# A minibinder's interface with a Vibrio LprI domain protein

The target was the lysozyme inhibitor LprI N-terminal domain-containing protein from Vibrio.

Target sequence: MKLLGLLVLLFSFSSIASDYTDSYKQCTNNSTGSIDKAFSCIDKEIVFNQSLINKVFDTNKSNSEIDRILKIISNNVEKEYRVASDSCAIYAEIYQGGQAGQLLQRQCYLDRIIYIRKFVLDAEELTSFNYDE

Starting minibinder: SELPLMALVKYLLANLPKSLSPAVKSFYFEIFATLAGIGKGELEVSDVERLIEEMEGEIPPETAERLLELAQEVKDDPDATPEQIIQAILEIAQ

Backbone model:
Amino acid sequence: MKLLGLLVLLFSFSSIASDYTDSYKQCTNNSTGSIDKAFSCIDKEIVFNQSLINKVFDTNKSNSEIDRILKIISNNVEKEYRVASDSCAIYAEIYQGGQAGQLLQRQCYLDRIIYIRKFVLDAEELTSFNYDE
Amino acid sequence: SELPLMALVKYLLANLPKSLSPAVKSFYFEIFATLAGIGKGELEVSDVERLIEEMEGEIPPETAERLLELAQEVKDDPDATPEQIIQAILEIAQ
């Protein structure tokens, strides 16, 4: 029961938390004729995912056990963002700062932030499952 | 039918001739974006002319002529798809 229930919970969360928003999909589909629109679509989705990450930490501050455990992530989130930014800069180097490189760099960063969001959401669910009173 | 933007961009960049400089490859990306905008009625053939001029002669005159002809064709064909535009660019860049 407990192990099976935990496995079902983990699979359910992974399948729900993996996607771009519909707004991002529609925005990028409509942006092919404008590089600036494509940048804006990506930048908005970055901010949205960062806001979801921040919301996890803000929401759980009132529960001292959950807050203590999630501090492992929250104390390091800025380092994670910096590593993602530094890694994604390779595209700007490959294309010598041209707009192709800038687009690929932004998309790379968005995908890295989404990966962080998915991990943070999974950690919140597992922590809440085990430590909610 | 509806490839994500990143898949289209990566396909274009991966299929441009290896001999082209990274700057010229980024120019062809800008050409793709501009042609897509012309197809939507948001940009004009003169926007392709501007991109060519910004390359300061790095674009051969025959290639420039073919890109301007393509821009006019896209303007005249509202059903041109991003995939068709990419294939036309790749043919010109050979």
């Amino acid at each position: 029961m407990k192990l099976l229930g935990l496995l079902v919970l983990l699979f359910s969360f992974s399948s729900i938390a993996s996607d771009y928003t519909d707004s991002y999909k529609q925005c990028t589909n409509n942006s092919t004729g404008s590089i600036d629109k494509a940048f804006s679509c990506i930048d908005k989705e970055i901010v949205f995912n960062q806001s979801l990450i921040n919301k996890v930490f803000d929401t759980n501050k009132s529960n001292s056990e959950i807050d203590r455990i999630l501090k492992i992530i929250s104390n390091n989130v800025e380092k994670e963002y910096r590593v993602a930014s530094d890694s994604c800069a390779i595209y700007a180097e490959i294309y010598q700062g041209g707009q192709a490189g800038q687009l690929l760099q932004r998309q790379c960063y968005l995908d890295r932030i989404i990966y962080i969001r998915k991990f943070v959401l999974d950690a919140e669910e597992l922590t809440s499952f085990n430590y909610d009173e | 039918s509806e490839l994500p933007l990143m898949a289209l961009v990566k396909y274009l960049l991966a299929n441009l001739p290896k001999s082209l400089s990274p700057a010229v490859k980024s120019f062809y990306f800008e050409i793709f974006a501009t042609l897509a905008g012309i197809g939507k009625g948001e940009l004009e053939v003169s926007d392709v002319e501007r991109l060519i001029e910004e390359m300061e002669g790095e674009i051969p005159p025959e290639t420039a002529e073919r890109l301007l002809e393509l821009a006019q064709e896209v303007k005249d064909d509202p059903d041109a798809t991003p995939e068709q535009i990419i294939q036309a660019i790749l043919e010109i860049a050979q």

Nothing was measured in a lab, and every structure and effect described here was a computed prediction.

## Helices 1 and 2 against the target

The first step made the replacements K10V and S26Y in the starting design, which was the initial parent, or best design so far. Predicted binding after them was far weaker. In the parent, binder Lys10 lay against target Leu104, and binder Ser26 hydrogen-bonded to the backbone of target Gln99 and Ala100. The variant could not be placed reliably on the target. A tyrosine ring may have been too bulky so near that backbone, or valine too short to reach the leucine. Neither was kept.

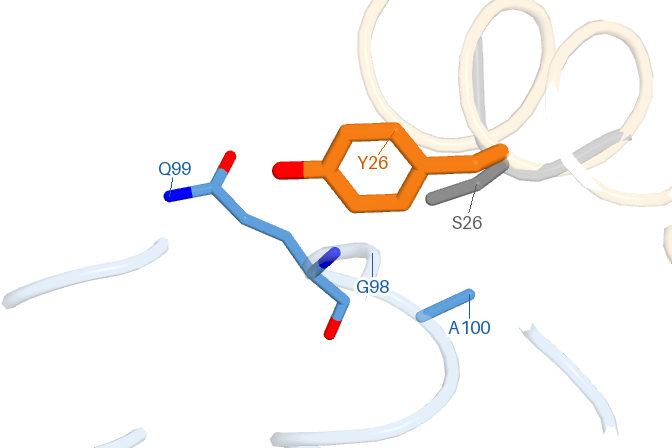
S26Y overlaid on the parent's pose, with the old side chain gray, the new one orange and target Gly98, Gln99 and Ala100 blue. Here and below, any dashes link polar atoms that lie close in one sampled model; the text counts only contacts that most of the models share.

The next step paired L5T with A36S. The expected affinity roughly equalled that of the parent, which was retained. Binder Leu5 had only grazed target Thr28, Ser31, Thr32 and Ala38, and threonine stayed just as peripheral. Binder Ser36 rested on target Thr32 as alanine had. Both positions apparently tolerated a small hydroxyl side chain beside this largely polar patch.

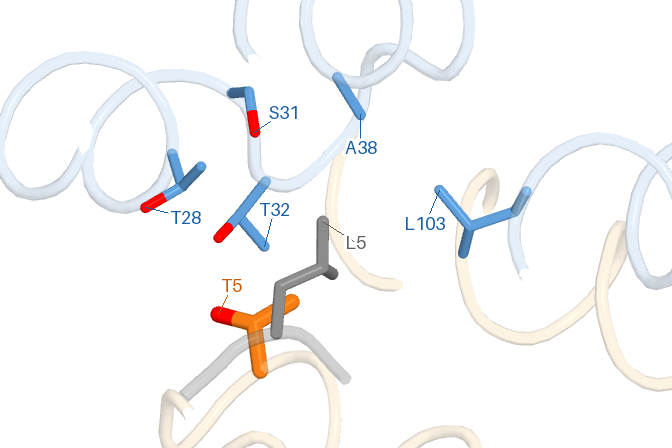
L5T beside target Thr28, Ser31, Thr32, Ala38 and Leu103.

E30L and A36Q followed, both in binder helix 2. Their predicted effect was much weaker binding, and the parent stood. Binder Glu30 had leaned on target Gln99, and binder Ala36 on target Thr32, but the variant had no dependable bound structure. Leucine removed a charge next to a polar amide, while glutamine added length where a methyl group had sufficed. Either could have been responsible.

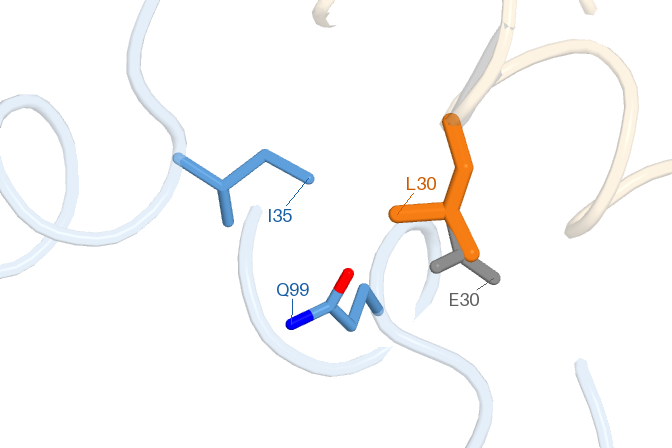
E30L overlaid on the parent's pose, with target Ile35 and Gln99.

V9R, made alone in helix 1, was predicted to disfavor complex formation and was dropped. Binder Val9 had made a nonpolar contact with target Leu103, and with arginine no convincing pose emerged. A long, charged side chain is costly to shield from water, and a leucine offers it no polar partner, which plausibly explained the loss.

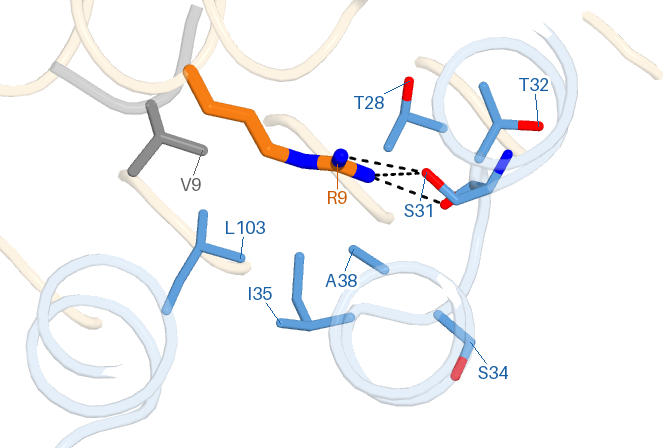
V9R among target Thr28, Ser31, Thr32, Ser34, Ile35, Ala38 and Leu103.

Another step combined P22Y with E30Q. What this variant did to modelled binding was reduce it sharply, so the parent remained. Binder Pro22 had sat against target Tyr95 and Gln96, and binder Glu30 against target Gln99, whereas the variant's placement was uncertain. Proline's compact, rigid ring may have suited that spot, or the glutamate's charge may have mattered, since glutamine is nearly the same shape.

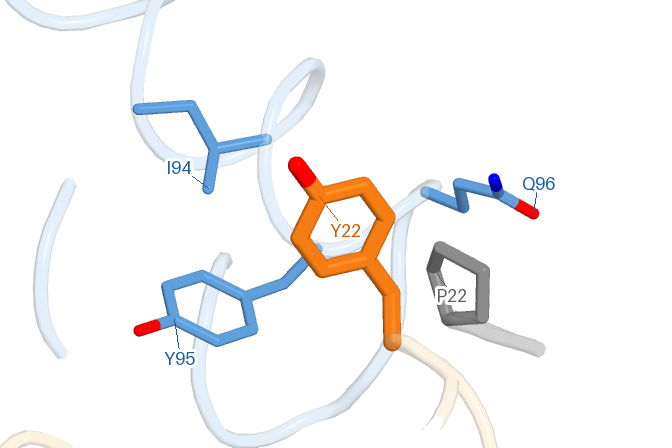
P22Y near target Ile94, Tyr95 and Gln96.

## Along helix 2 and its flanks

Introduced into the parent together, A23K and S26D produced a predicted gain in binding, and this variant became the new parent. Binder Lys23 only brushed target Gln96, as alanine had. Binder Asp26 kept serine's hydrogen bonds to the backbone of target Gln99 and Ala100 and added contact with target Gly98, although binder Pro22 lost its contact with target Tyr95.

Target Gln99 and Ala100 lay at the start of a helix, where exposed backbone NH groups typically welcome a carboxylate. That made Asp26 the more plausible contributor, but no variant separated the two replacements.

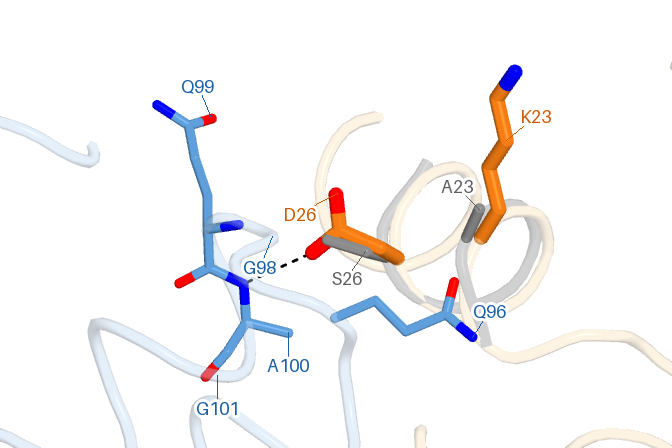
S26D and A23K with target Gln96, Gly98, Gln99, Ala100 and Gly101.

E30H and A36L came next. Computed binding after them was weaker, and they were set aside. Binder Glu30 only skimmed target Ile35 and Gln99 in this parent, whereas His30 pressed against the first and hydrogen-bonded to the second. Binder Leu36 still met target Thr32. However, the binder shifted, parting its Ala33 from target Ile35 and breaking the hydrogen bond from its Lys40 to the backbone of target Asn30. The new local contacts seemed to come at the expense of the overall fit.

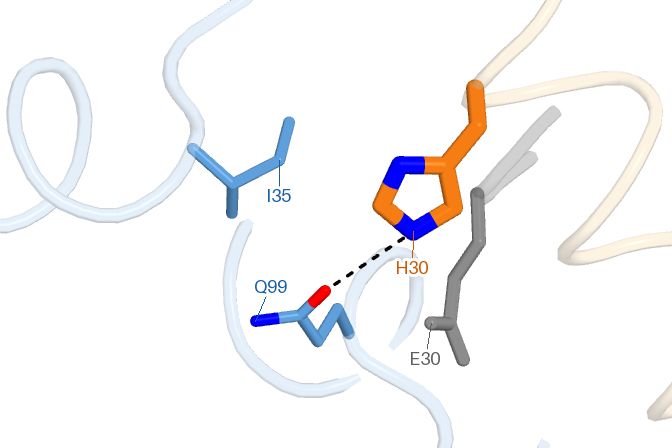
E30H with target Ile35 and Gln99.

The following step joined L5V to E30F. The predicted affinity trailed the parent's by a wide margin, and neither was carried forward. Binder Leu5 had made only glancing contacts around target Thr32, as had binder Glu30 with target Ile35 and Gln99, and the variant found no trustworthy pose. Such light contacts did not explain so large a loss, though an aromatic ring may have crowded the interface.

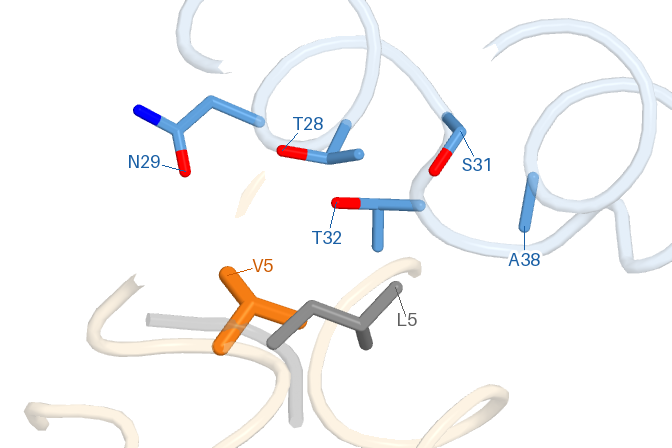
L5V near target Thr28, Asn29, Ser31, Thr32 and Ala38.

## Around target Gly33 and Tyr95

K25V was then tried with E42W. The expected effect was that binding got weaker, so the parent was kept. Binder Val25 settled against target Tyr95, which lysine had hardly reached. Binder Trp42 lay on target Gly33, replacing a glutamate loosely near target Lys37, and binder Lys40 lost its hydrogen bond to target Asn30. The added nonpolar contact may not have repaid the removal of a negative charge near the target's lysine, but the pairing left that open.

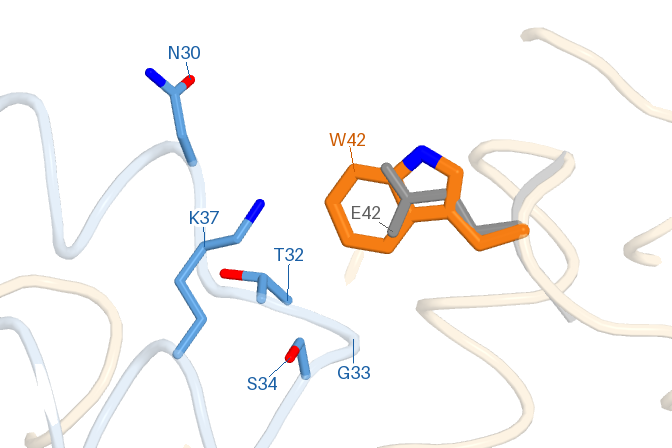
E42W with target Asn30, Thr32, Gly33, Ser34 and Lys37.

G37T, a single replacement in helix 2, was computed to disfavor formation of the complex and was not retained. Binder Gly37 had scarcely met target Gly33, while Thr37 hydrogen-bonded to that residue's backbone. The contacts did not account for the result. Perhaps a branched side chain fitted poorly where glycine had left room for the target's loop.

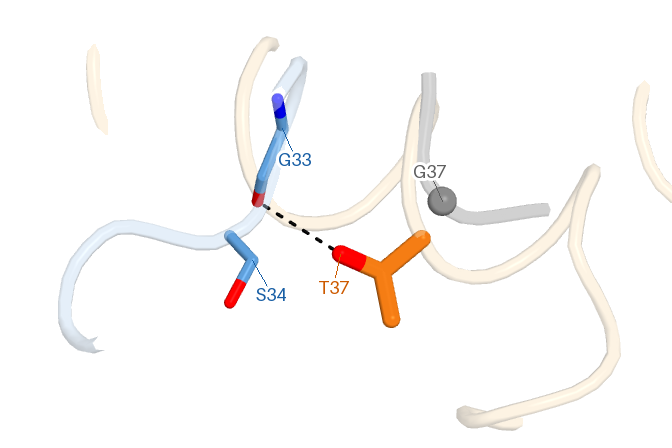
G37T beside target Gly33 and Ser34.

The next step made L13G and P22I. Relative to the parent, this variant greatly reduced expected binding and was discarded. Binder Leu13 had covered target Tyr95 and Ala100, but glycine kept only a faint touch on the tyrosine. Binder Ile22 met target Gln96 as proline had.

The pose moved, bringing binder Val9 onto target Ala100 and Leu104, and binder Asp26 against target Gln99. Meanwhile binder Asp26 and Lys40 lost their hydrogen bonds to target Ala100 and Asn30, respectively, and binder Ala33 left target Ile35. Glycine may have opened a nonpolar gap and loosened helix 1, though its effect was not isolated.

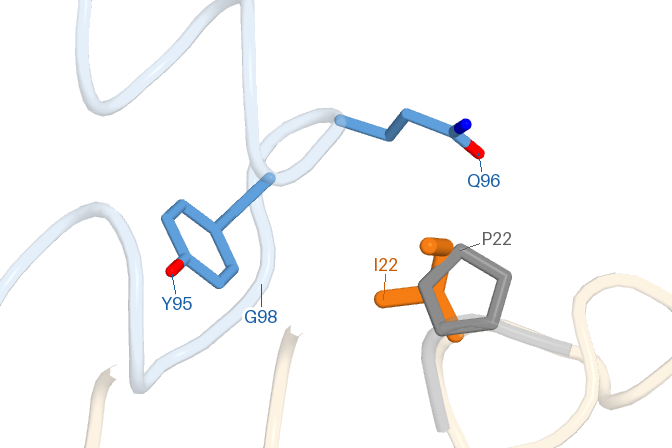
P22I with target Tyr95, Gln96 and Gly98, the parent overlaid on the variant's pose.

## Helix 1 and the middle of helix 2

Introduced into the parent, L5Q and E30L produced a computed loss in binding and went no further. Binder Gln5 remained marginal, near target Thr28 and Ser31, while binder Leu30 made firmer contact with target Gln99 than glutamate had. The binder changed position, and its Leu3 reached target Tyr20 and Tyr24. These added contacts did not explain the loss, which fitted a preference for glutamate at binder position 30 without proving it.

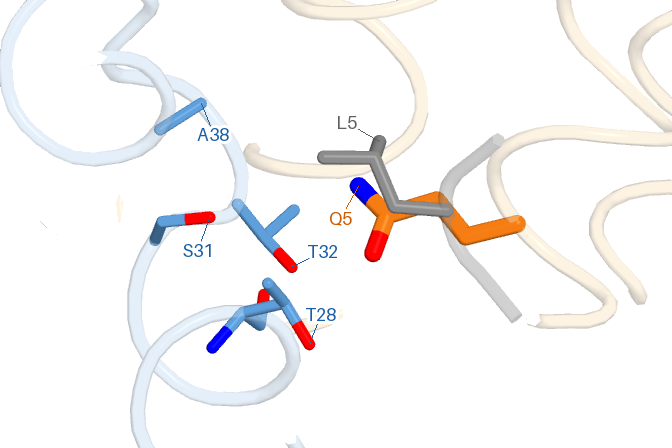
L5Q near target Thr28, Ser31, Thr32 and Ala38.

V9M and F29L each exchanged one nonpolar side chain for another. Binding after this step was predicted to be far weaker, leaving the parent in place. Binder Phe29 had spanned target Ile35, Gln99, Ala100 and Leu103, with binder Val9 sharing that leucine. No reliable complex was obtained for the variant. Shape probably mattered here as well as hydrophobicity: leucine lacks the ring's broad face, and methionine needs more room than valine.

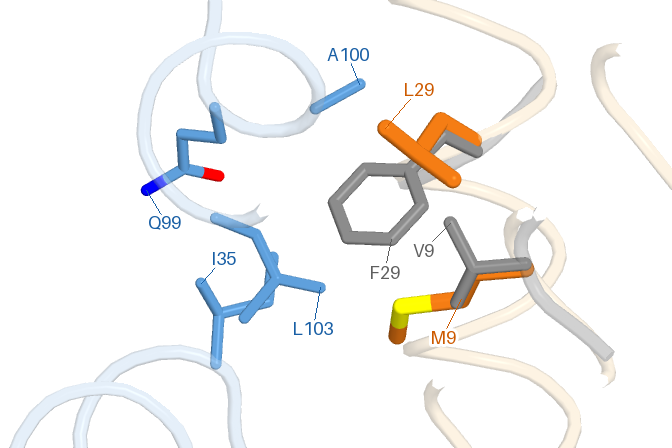
F29L and V9M overlaid on the parent's pose, with target Ile35, Gln99, Ala100 and Leu103.

## Facing the target from Tyr20 to Ile35

L3T and L43S altered two binder loop positions. The modelled affinity they conferred exceeded the parent's, and both were carried forward. Binder Leu3 had held no consistent contact, whereas Thr3 nestled against target Tyr20 and Tyr24, and the backbone of binder Ser1 gained a hydrogen bond to target Tyr20. Binder Ser43, like leucine before it, only grazed target Gly33, and binder Lys40 lost its bond to target Asn30. A smaller residue may have let the binder's N terminus lie along the tyrosines, but the gain belonged to the pair.

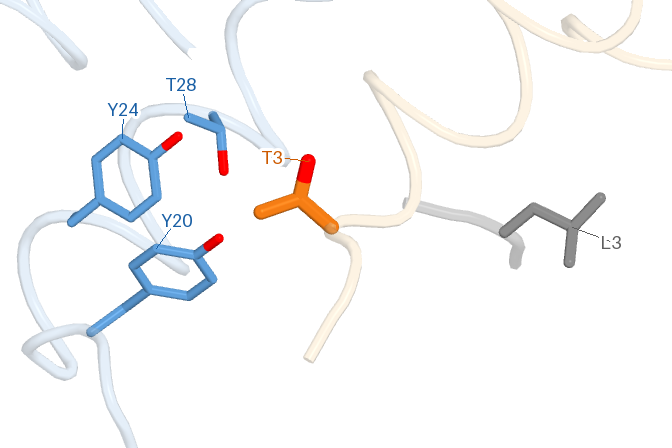
L3T with target Tyr20, Tyr24 and Thr28, the previous parent overlaid on the variant's pose.

A33M was made alone in helix 2. What it did to predicted binding was improve it, and the variant became the parent. Binder Ala33 had reached only target Ile35, while Met33 extended along target Thr32, Gly33, Ser34 and Ile35. Binder Leu5 also closed onto target Thr32, and binder Glu42 onto target Lys37. Flexible and unbranched, methionine probably followed the contour of a loop whose glycine left the backbone accessible.

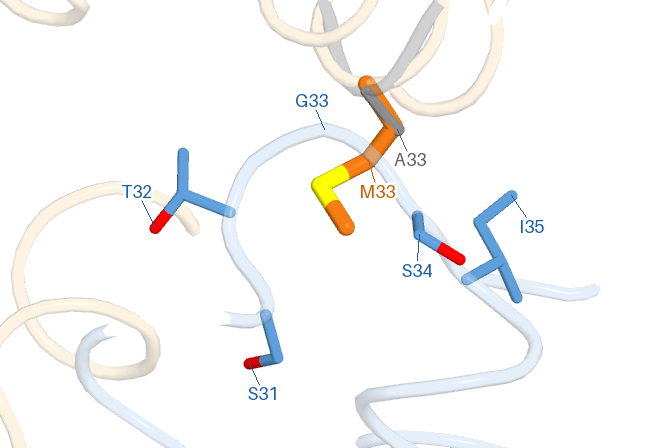
A33M with target Ser31, Thr32, Gly33, Ser34 and Ile35.

P4Y, in helix 1, was predicted to leave complex formation essentially unaffected and was not adopted. Binder Pro4 had lightly touched target Asn29, and Tyr4 merely brushed target Asn29 and Thr32. The position seemed peripheral enough to accommodate a large ring without making use of it.

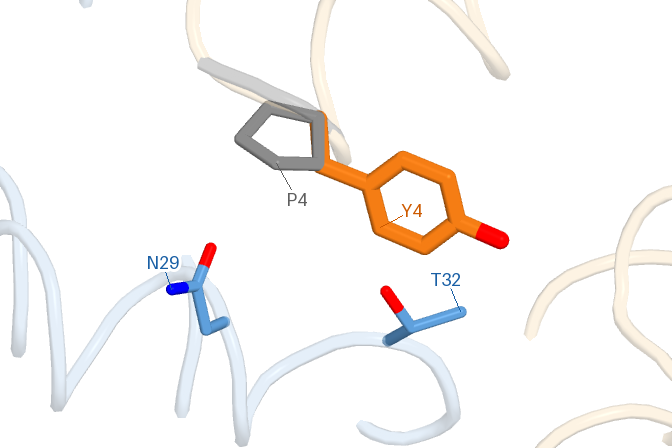
P4Y near target Asn29 and Thr32.

## The interface as a whole

The best design carried L3T, A23K, S26D, A33M and L43S. It was predicted to bind far better than the starting design, with a confidently modelled interface.

Final sequence: SETPLMALVKYLLANLPKSLSPKVKDFYFEIFMTLAGIGKGESEVSDVERLIEEMEGEIPPETAERLLELAQEVKDDPDATPEQIIQAILEIAQ

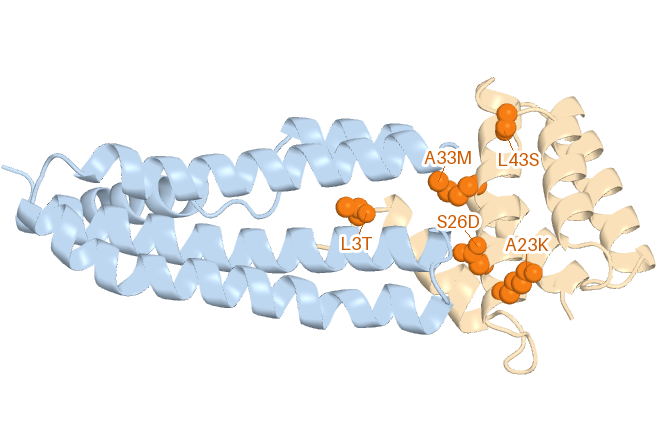
The whole final complex, with the target pale blue, the binder pale orange and the side chains that differ from the start as orange spheres.

The predictions favored a closely fitted nonpolar center. Binder Phe29 bridged target Ile35 and the helix bearing target Ala100 and Leu103. Binder Met6, Val9, Lys10 and Leu13 lined that same helix, with the leucine also reaching target Tyr95. Next to this center, the preferred binder residues were a short hydrogen-bond acceptor, Asp26, facing the backbone of target Gln99 and Ala100, and a long, flexible Met33 along the target's Thr32 to Ile35 stretch. Only the methionine's benefit was seen in isolation.

At the rim, the favored design set compact binder residues against the target: Thr3 on Tyr24, Pro22 on Gln96, and Ala36 and Pro82 on Thr32. That target threonine also met binder Leu5 and took a backbone hydrogen bond from binder Lys40, while binder Glu42 formed a salt bridge with target Lys37.

The predictions argued most directly against arginine at binder position 9 and threonine at 37. Less certainly, because the replacements came in pairs, they discouraged shrinking binder Leu13 or Phe29, adding bulk at 22, 26 or 36, and giving up Glu30 or Glu42. They favored an added contact only when the rest of the binder could stay well seated around it.